# Nanobody substitutions against a peptidase S24/S26 domain protein

The target was a peptidase S24/S26A/S26B/S26C domain-containing protein from Pseudomonadota.

Target sequence: MSGGGCSELEPYALQVKGDSMSPEFWDGCIIIIDPGAQAVNGAYVVIDYDGDTIFRQFIVEGERRYLKALNEEYPVTELTGSFNVRGIVVQRAGRRRSQHKHCV

Starting nanobody, numbered sequentially along the chain: QVQLQESGGGLVQPGGSLRLSCAASGRTDGIDLMSWFRQAPGKEREFVATALVKKDETFYADSVQGRFTVSRDNAKNTVYLQMNSLKPEDTAVYYCAITILRSPYYLKVYWGQGTQVTVSS

All structures and outcomes came from computational prediction and scoring, and none was confirmed by experiment.

## Trial 1: Position 59

With glycine in place of Phe59 in CDR2, the nanobody scored below its parent, the starting design. The phenylalanine had rested against the target's Ile30, Gly94 and Arg95, whereas glycine only grazed Ile30 and Ala93. The binder's Leu33 also lost touch with Ile30. Removing the ring probably left this nonpolar patch poorly covered.

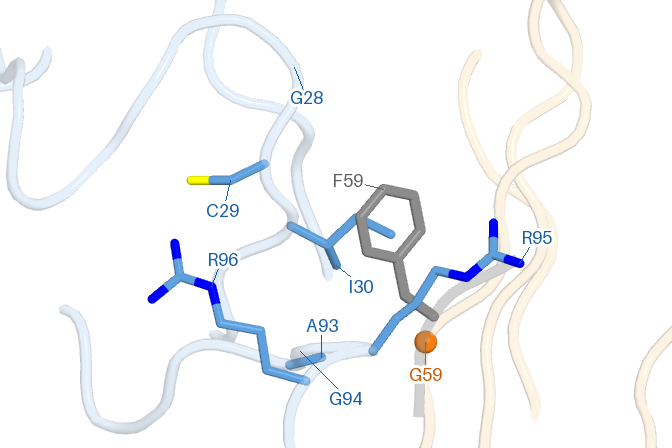
Glycine in place of Phe59 near the target's Ile30, Gly94 and Arg95, with the old side chain gray, the new residue orange and target residues blue. These views use one predicted model apiece and draw its polar contacts as dashes; only those that persist from model to model count as bonds in the text.

## Trial 2: Position 59

Glutamate in place of Phe59 was inferior by the score. The pose shifted, and the glutamate lay against the target's Trp26, away from the ring's former partners. The binder's Leu33 again parted from target Ile30. Although the target's Arg95 offered an opposite charge, no salt bridge formed with the new residue, suggesting that this site needed nonpolar surface more than charge.

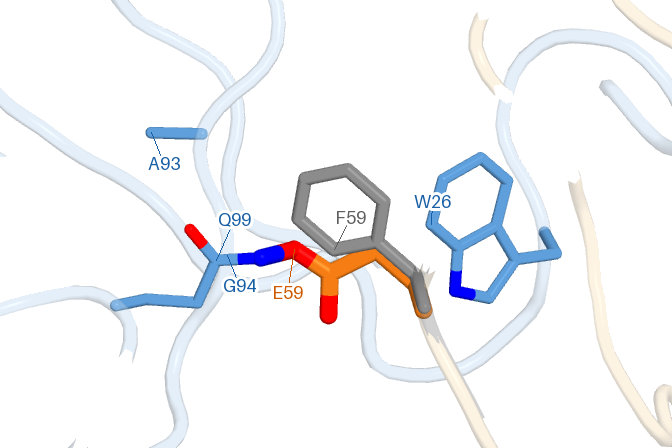
Glutamate in place of Phe59 with the target's Trp26, Ala93 and Gly94, the old binder laid onto the new pose.

## Trial 3: Positions 33 and 56

Glutamate in place of Leu33 in CDR1, together with tyrosine in place of Asp56 in CDR2, scored far below the parent. No reliable pose emerged. Leu33 had nestled against the target's Ala13, Leu14 and Ile30, while Asp56 had no consistent partner. Burying a charge among those nonpolar residues would plausibly be costly, but the effects of the two substitutions could not be separated.

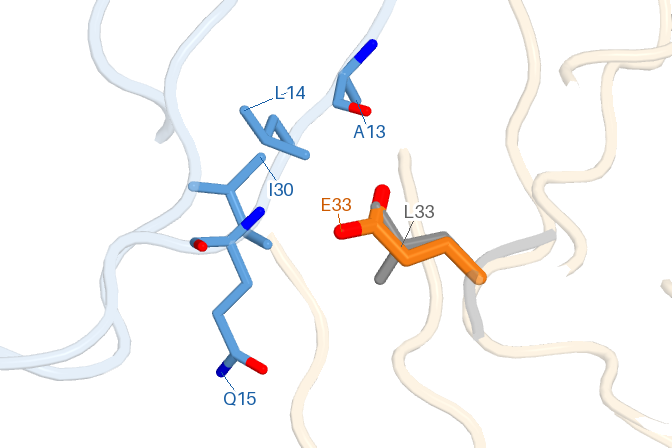
Glutamate in place of Leu33 near the target's Ala13, Leu14 and Ile30, the variant laid onto the parent's pose.

## Trial 4: Position 33

Tryptophan in place of Leu33 was far inferior by the score. Here too, the prediction settled on no dependable arrangement. Tryptophan is hydrophobic but much larger than leucine, and its rigid rings may not have fitted the space beside the target's Ala13, Leu14 and Ile30.

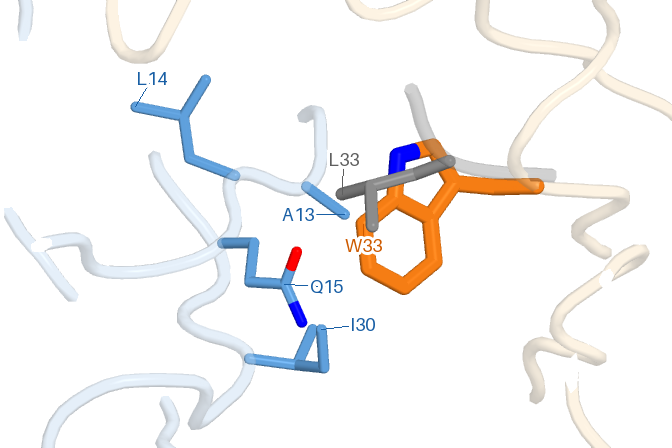
Tryptophan in place of Leu33, with the target's Ala13, Leu14, Gln15 and Ile30.

## Trial 5: Position 52

With valine in place of Leu52 in CDR2, the design scored above the parent. Leucine had only brushed the target's Gln15 and Ile30, whereas valine settled against Gln15. In CDR3, the binder's Leu107 gained contact with target Arg86. The shorter side chain may have let the surfaces sit together more comfortably. This variant became the parent.

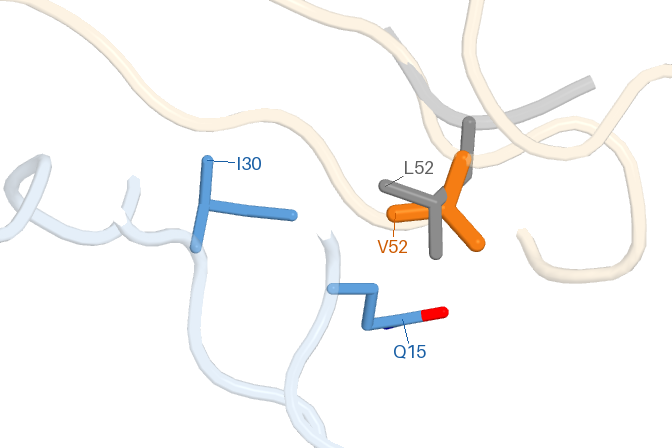
Valine in place of Leu52, beside the target's Gln15 and Ile30.

## Trial 6: Position 52

Isoleucine in place of Val52 scored below the new parent. It kept the contact with the target's Gln15 and also reached Ile30, so the contacts alone did not explain the decline. Both leucine and isoleucine are a carbon larger than valine, which suggested that room here was limited.

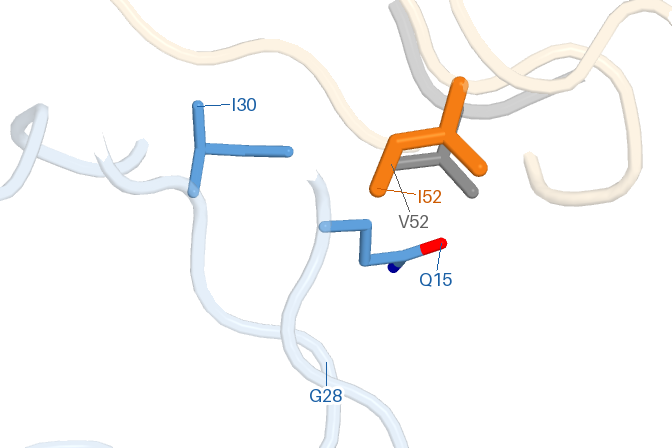
Isoleucine in place of Val52, with the target's Gln15, Gly28 and Ile30.

## Trial 7: Position 59

The variant with leucine in place of Phe59 scored far below the parent. The ring had by now spanned the target's Cys29, Ile30, Ala93, Gly94 and Arg95, and leucine retained only Ile30. The binder's Thr58 lost its backbone hydrogen bond with target Arg96, and Tyr60 lost its packing there. New contacts elsewhere, including a hydrogen bond from binder Glu57 to target Gln15, did not compensate. Hydrophobicity was apparently insufficient without the ring's broad, flat face.

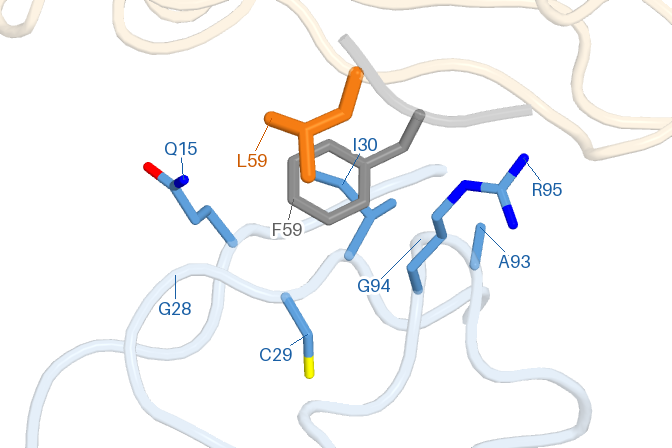
Leucine in place of Phe59, near the target's Cys29, Ile30, Ala93, Gly94 and Arg95.

## Trial 8: Position 33

Methionine in place of Leu33 proved far inferior by the score. It still touched the target's Ala13 and Leu14 but exchanged Ile30 for Gln15. The binder's Glu57 gained a hydrogen bond to target Gln15, while Thr58 lost its backbone bond with target Arg96 and Phe59 left target Ala93. Leucine's compact, branched shape probably bridged this patch better than a longer, flexible chain.

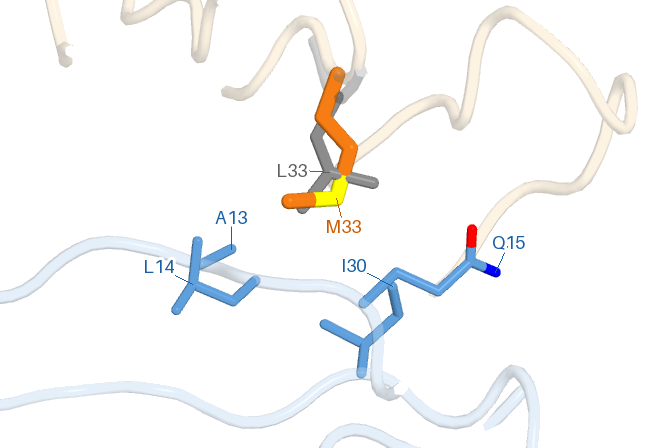
Methionine in place of Leu33, with the target's Ala13, Leu14, Gln15 and Ile30.

## Trial 9: Position 101

Glutamine in place of Leu101 in CDR3 was superior by the score. Leucine had made no lasting contact, but glutamine lay along the target's Leu14 and Gln15 and hydrogen-bonded to the Gln15 backbone. An amide can pair with a strand's backbone as a hydrocarbon cannot, which likely helped anchor the loop.

Nearby, the binder's Pro104 met target Lys17, and Tyr105 moved from target Gly51 to Leu14. The binder's Phe68 gained a backbone hydrogen bond to target Arg96, although Val52 lost its packing on target Gln15. The substitution was carried forward alongside Val52.

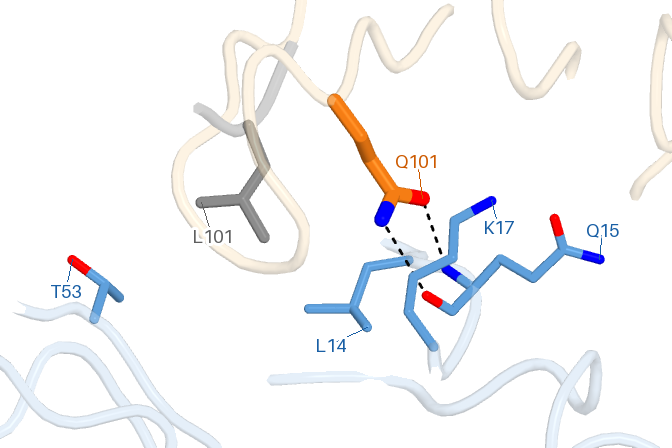
Glutamine in place of Leu101, with the target's Leu14, Gln15 and Lys17.

## Trial 10: Positions 59 and 105

Combining leucine in place of Phe59 with aspartate in place of Tyr105 in CDR3 gave a design that scored far below the parent. Tyr105 had packed among the target's Leu14, Val16, Thr53, Ile54 and Phe55 and hydrogen-bonded to the Lys17 backbone. The small, charged aspartate merely skimmed target Gly51 and Asp52, and Leu59 again held only target Ile30.

The pose shifted, breaking the backbone bonds from binder Thr58 and Tyr60 to target Arg96 and Gly94. A new salt bridge between binder Asp32 and target Lys17 did not offset this. Because Leu59 alone had already been very costly, the aspartate's share remained uncertain.

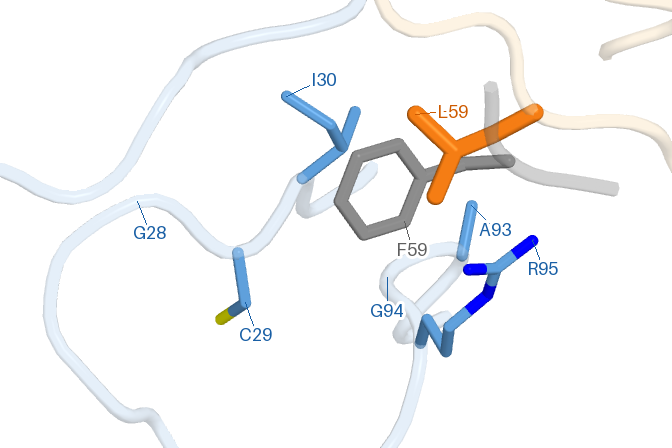
Leucine in place of Phe59 in the double variant, with the target's Cys29, Ile30, Gly94 and Arg95.

## Trial 11: Positions 59 and 101

Methionine in place of Phe59, paired with asparagine in place of Gln101, was far inferior by the score. Methionine covered only the target's Ile30 and Gly94. Asparagine, a carbon shorter than glutamine, lacked the bond to the target's Gln15 backbone and scarcely reached Leu14 and Lys17. In the altered pose, binder Tyr105 returned to target Gly51, and Thr58 and Tyr60 lost their backbone bonds to the target. Either substitution could have contributed.

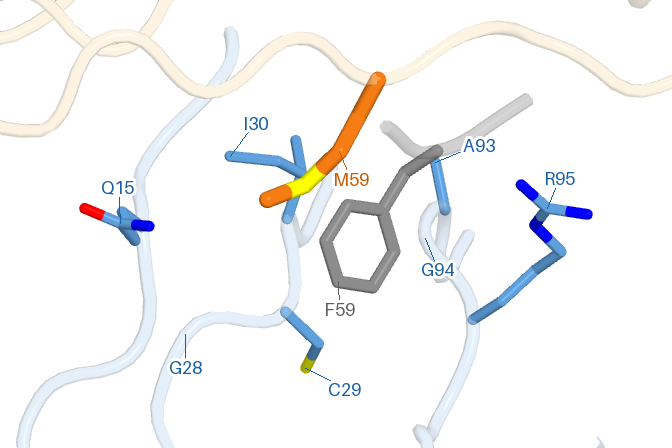
Methionine in place of Phe59 in the double variant, with the target's Ile30, Ala93, Gly94 and Arg95.

## Trial 12: Positions 56 and 57

With glutamate in place of Asp56 and threonine in place of Glu57, both in CDR2, the nanobody scored far below the parent. Asp56 had hydrogen-bonded to the target's Ser98, and Glu57 had formed a salt bridge with its Arg95. Neither replacement found a regular partner. The binder shifted, Phe59 left target Arg95, and the backbone bonds of Thr58 and Tyr60 disappeared. Disturbing this stretch of CDR2 may have mattered more than losing either side-chain interaction.

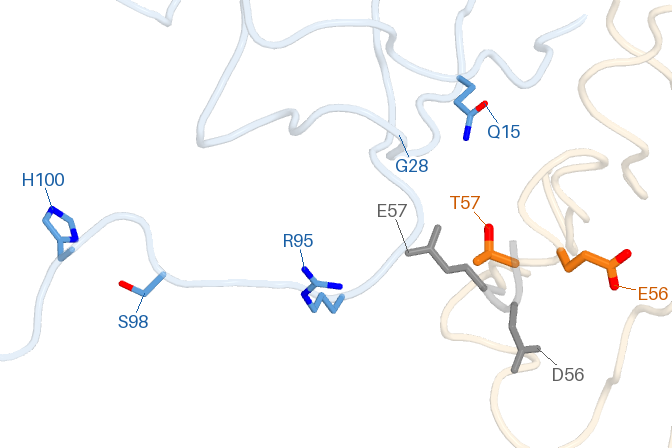
Glutamate in place of Asp56 and threonine in place of Glu57, with the target's Arg95 and Ser98.

## Trial 13: Positions 56 and 107

Glycine in place of Asp56, together with proline in place of Leu107 in CDR3, scored above the parent. Glycine gave up the hydrogen bond to the target's Ser98, and proline lay against target Tyr12 and Leu14 as leucine had. The binder's Gln65 lost a hydrogen bond to target Arg96.

These contacts did not account for the gain. Glycine may have eased a turn, or proline may have stiffened CDR3, but neither was tested alone. Both passed into the new parent.

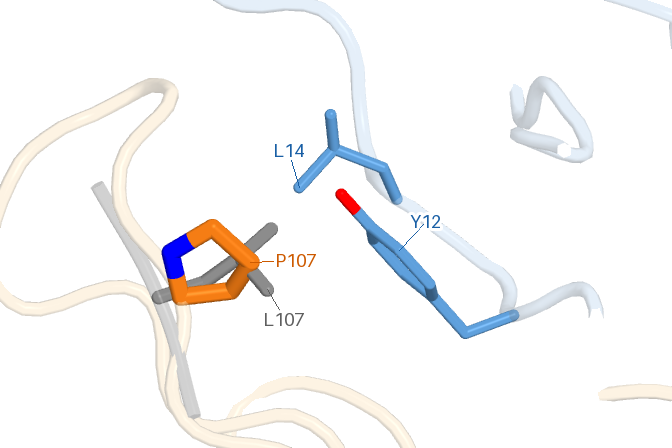
Proline in place of Leu107, against the target's Tyr12 and Leu14.

## Trial 14: Positions 33 and 57

A design with glutamine in place of Leu33 and aspartate in place of Glu57 was inferior by the score. Glutamine kept contact with the target's Ile30 but not Ala13 or Leu14. Aspartate formed a salt bridge with target Arg95, which Glu57 hardly reached in this parent. The binder's Tyr105 and Trp111 also gained contacts with target Lys17 and Ser7, respectively. The lost nonpolar packing may have outweighed these additions, consistent with the earlier trials at position 33.

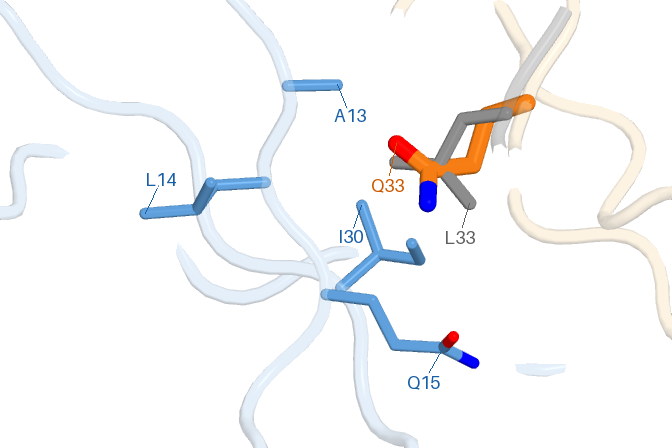
Glutamine in place of Leu33, with the target's Ala13, Leu14 and Ile30.

## Trial 15: Positions 52 and 106

Leucine in place of Val52, with glycine in place of Tyr106 in CDR3, scored below the parent. Leucine touched the target's Ile30 as well as Gln15. Tyr106 had leaned on target Arg86, which glycine only grazed, although binder Tyr105 and Pro107 picked up contacts there. The binder's Phe59, Pro104 and Tyr105 lost target Cys29, Lys17 and Val16, respectively. The result fitted the earlier preference for valine, so the cost of removing the tyrosine was unresolved.

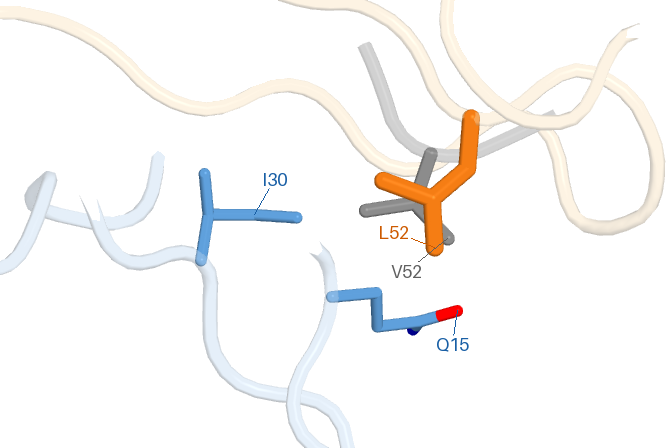
Leucine in place of Val52, beside the target's Gln15 and Ile30.

## Trial 16: Position 55

Arginine in place of Lys55 in CDR2 scored about level with the parent. Neither side chain engaged the target consistently, so exchanging one positive residue for another presumably changed little. Lys55 was retained.

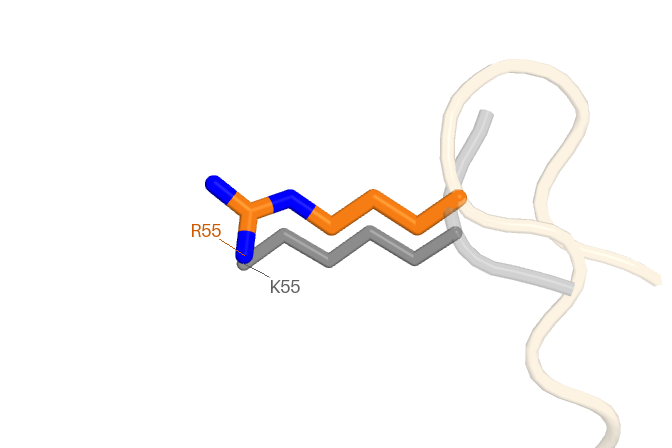
Arginine in place of Lys55, with no target residue close enough to be drawn.

## The resulting design and the target's preferences

The best design came from trial 13 and carried valine in place of Leu52, glycine in place of Asp56, glutamine in place of Leu101 and proline in place of Leu107. It scored far above the starting nanobody, and its interface was predicted with confidence.

Final sequence: QVQLQESGGGLVQPGGSLRLSCAASGRTDGIDLMSWFRQAPGKEREFVATAVVKKGETFYADSVQGRFTVSRDNAKNTVYLQMNSLKPEDTAVYYCAITIQRSPYYPKVYWGQGTQVTVSS

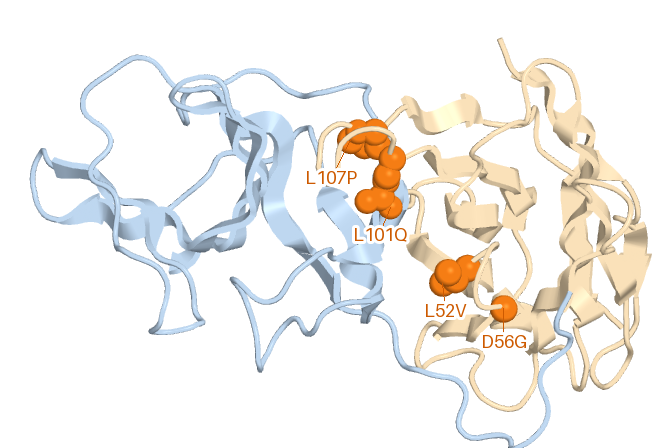
The final complex, with the target pale blue, the binder pale orange and side chains that differ from the start shown as orange spheres.

The predictions favored closely fitted nonpolar residues around the target's Ile30: a branched leucine at binder position 33, also reaching target Ala13 and Leu14, and a phenylalanine at 59, extending over target Ala93 to Arg95. Beside that ring, the backbones of binder Thr58 and Tyr60 bonded to target Arg96 and Gly94, and one or both bonds vanished in several of the poorest variants. At binder position 52, a compact valine suited the space by target Gln15.

In CDR3, the predictions favored a glutamine at 101, long enough to bond to the target's Gln15 backbone. Tyr105 occupied the largely hydrophobic site around target Leu14, Val16 and Phe55, though it was never changed alone, and Pro107 was supported only together with Gly56. Untested framework contacts completed the interface: binder Phe37 near target Tyr12, Phe47 near target Ile32, and Arg45 and Trp111 at target Glu10.

The predictions argued against bulky, flexible or polar replacements at binder position 33, removing the ring at 59, and enlarging the side chain at 52. Added contacts, even salt bridges, did not rescue variants that had given up the central nonpolar packing.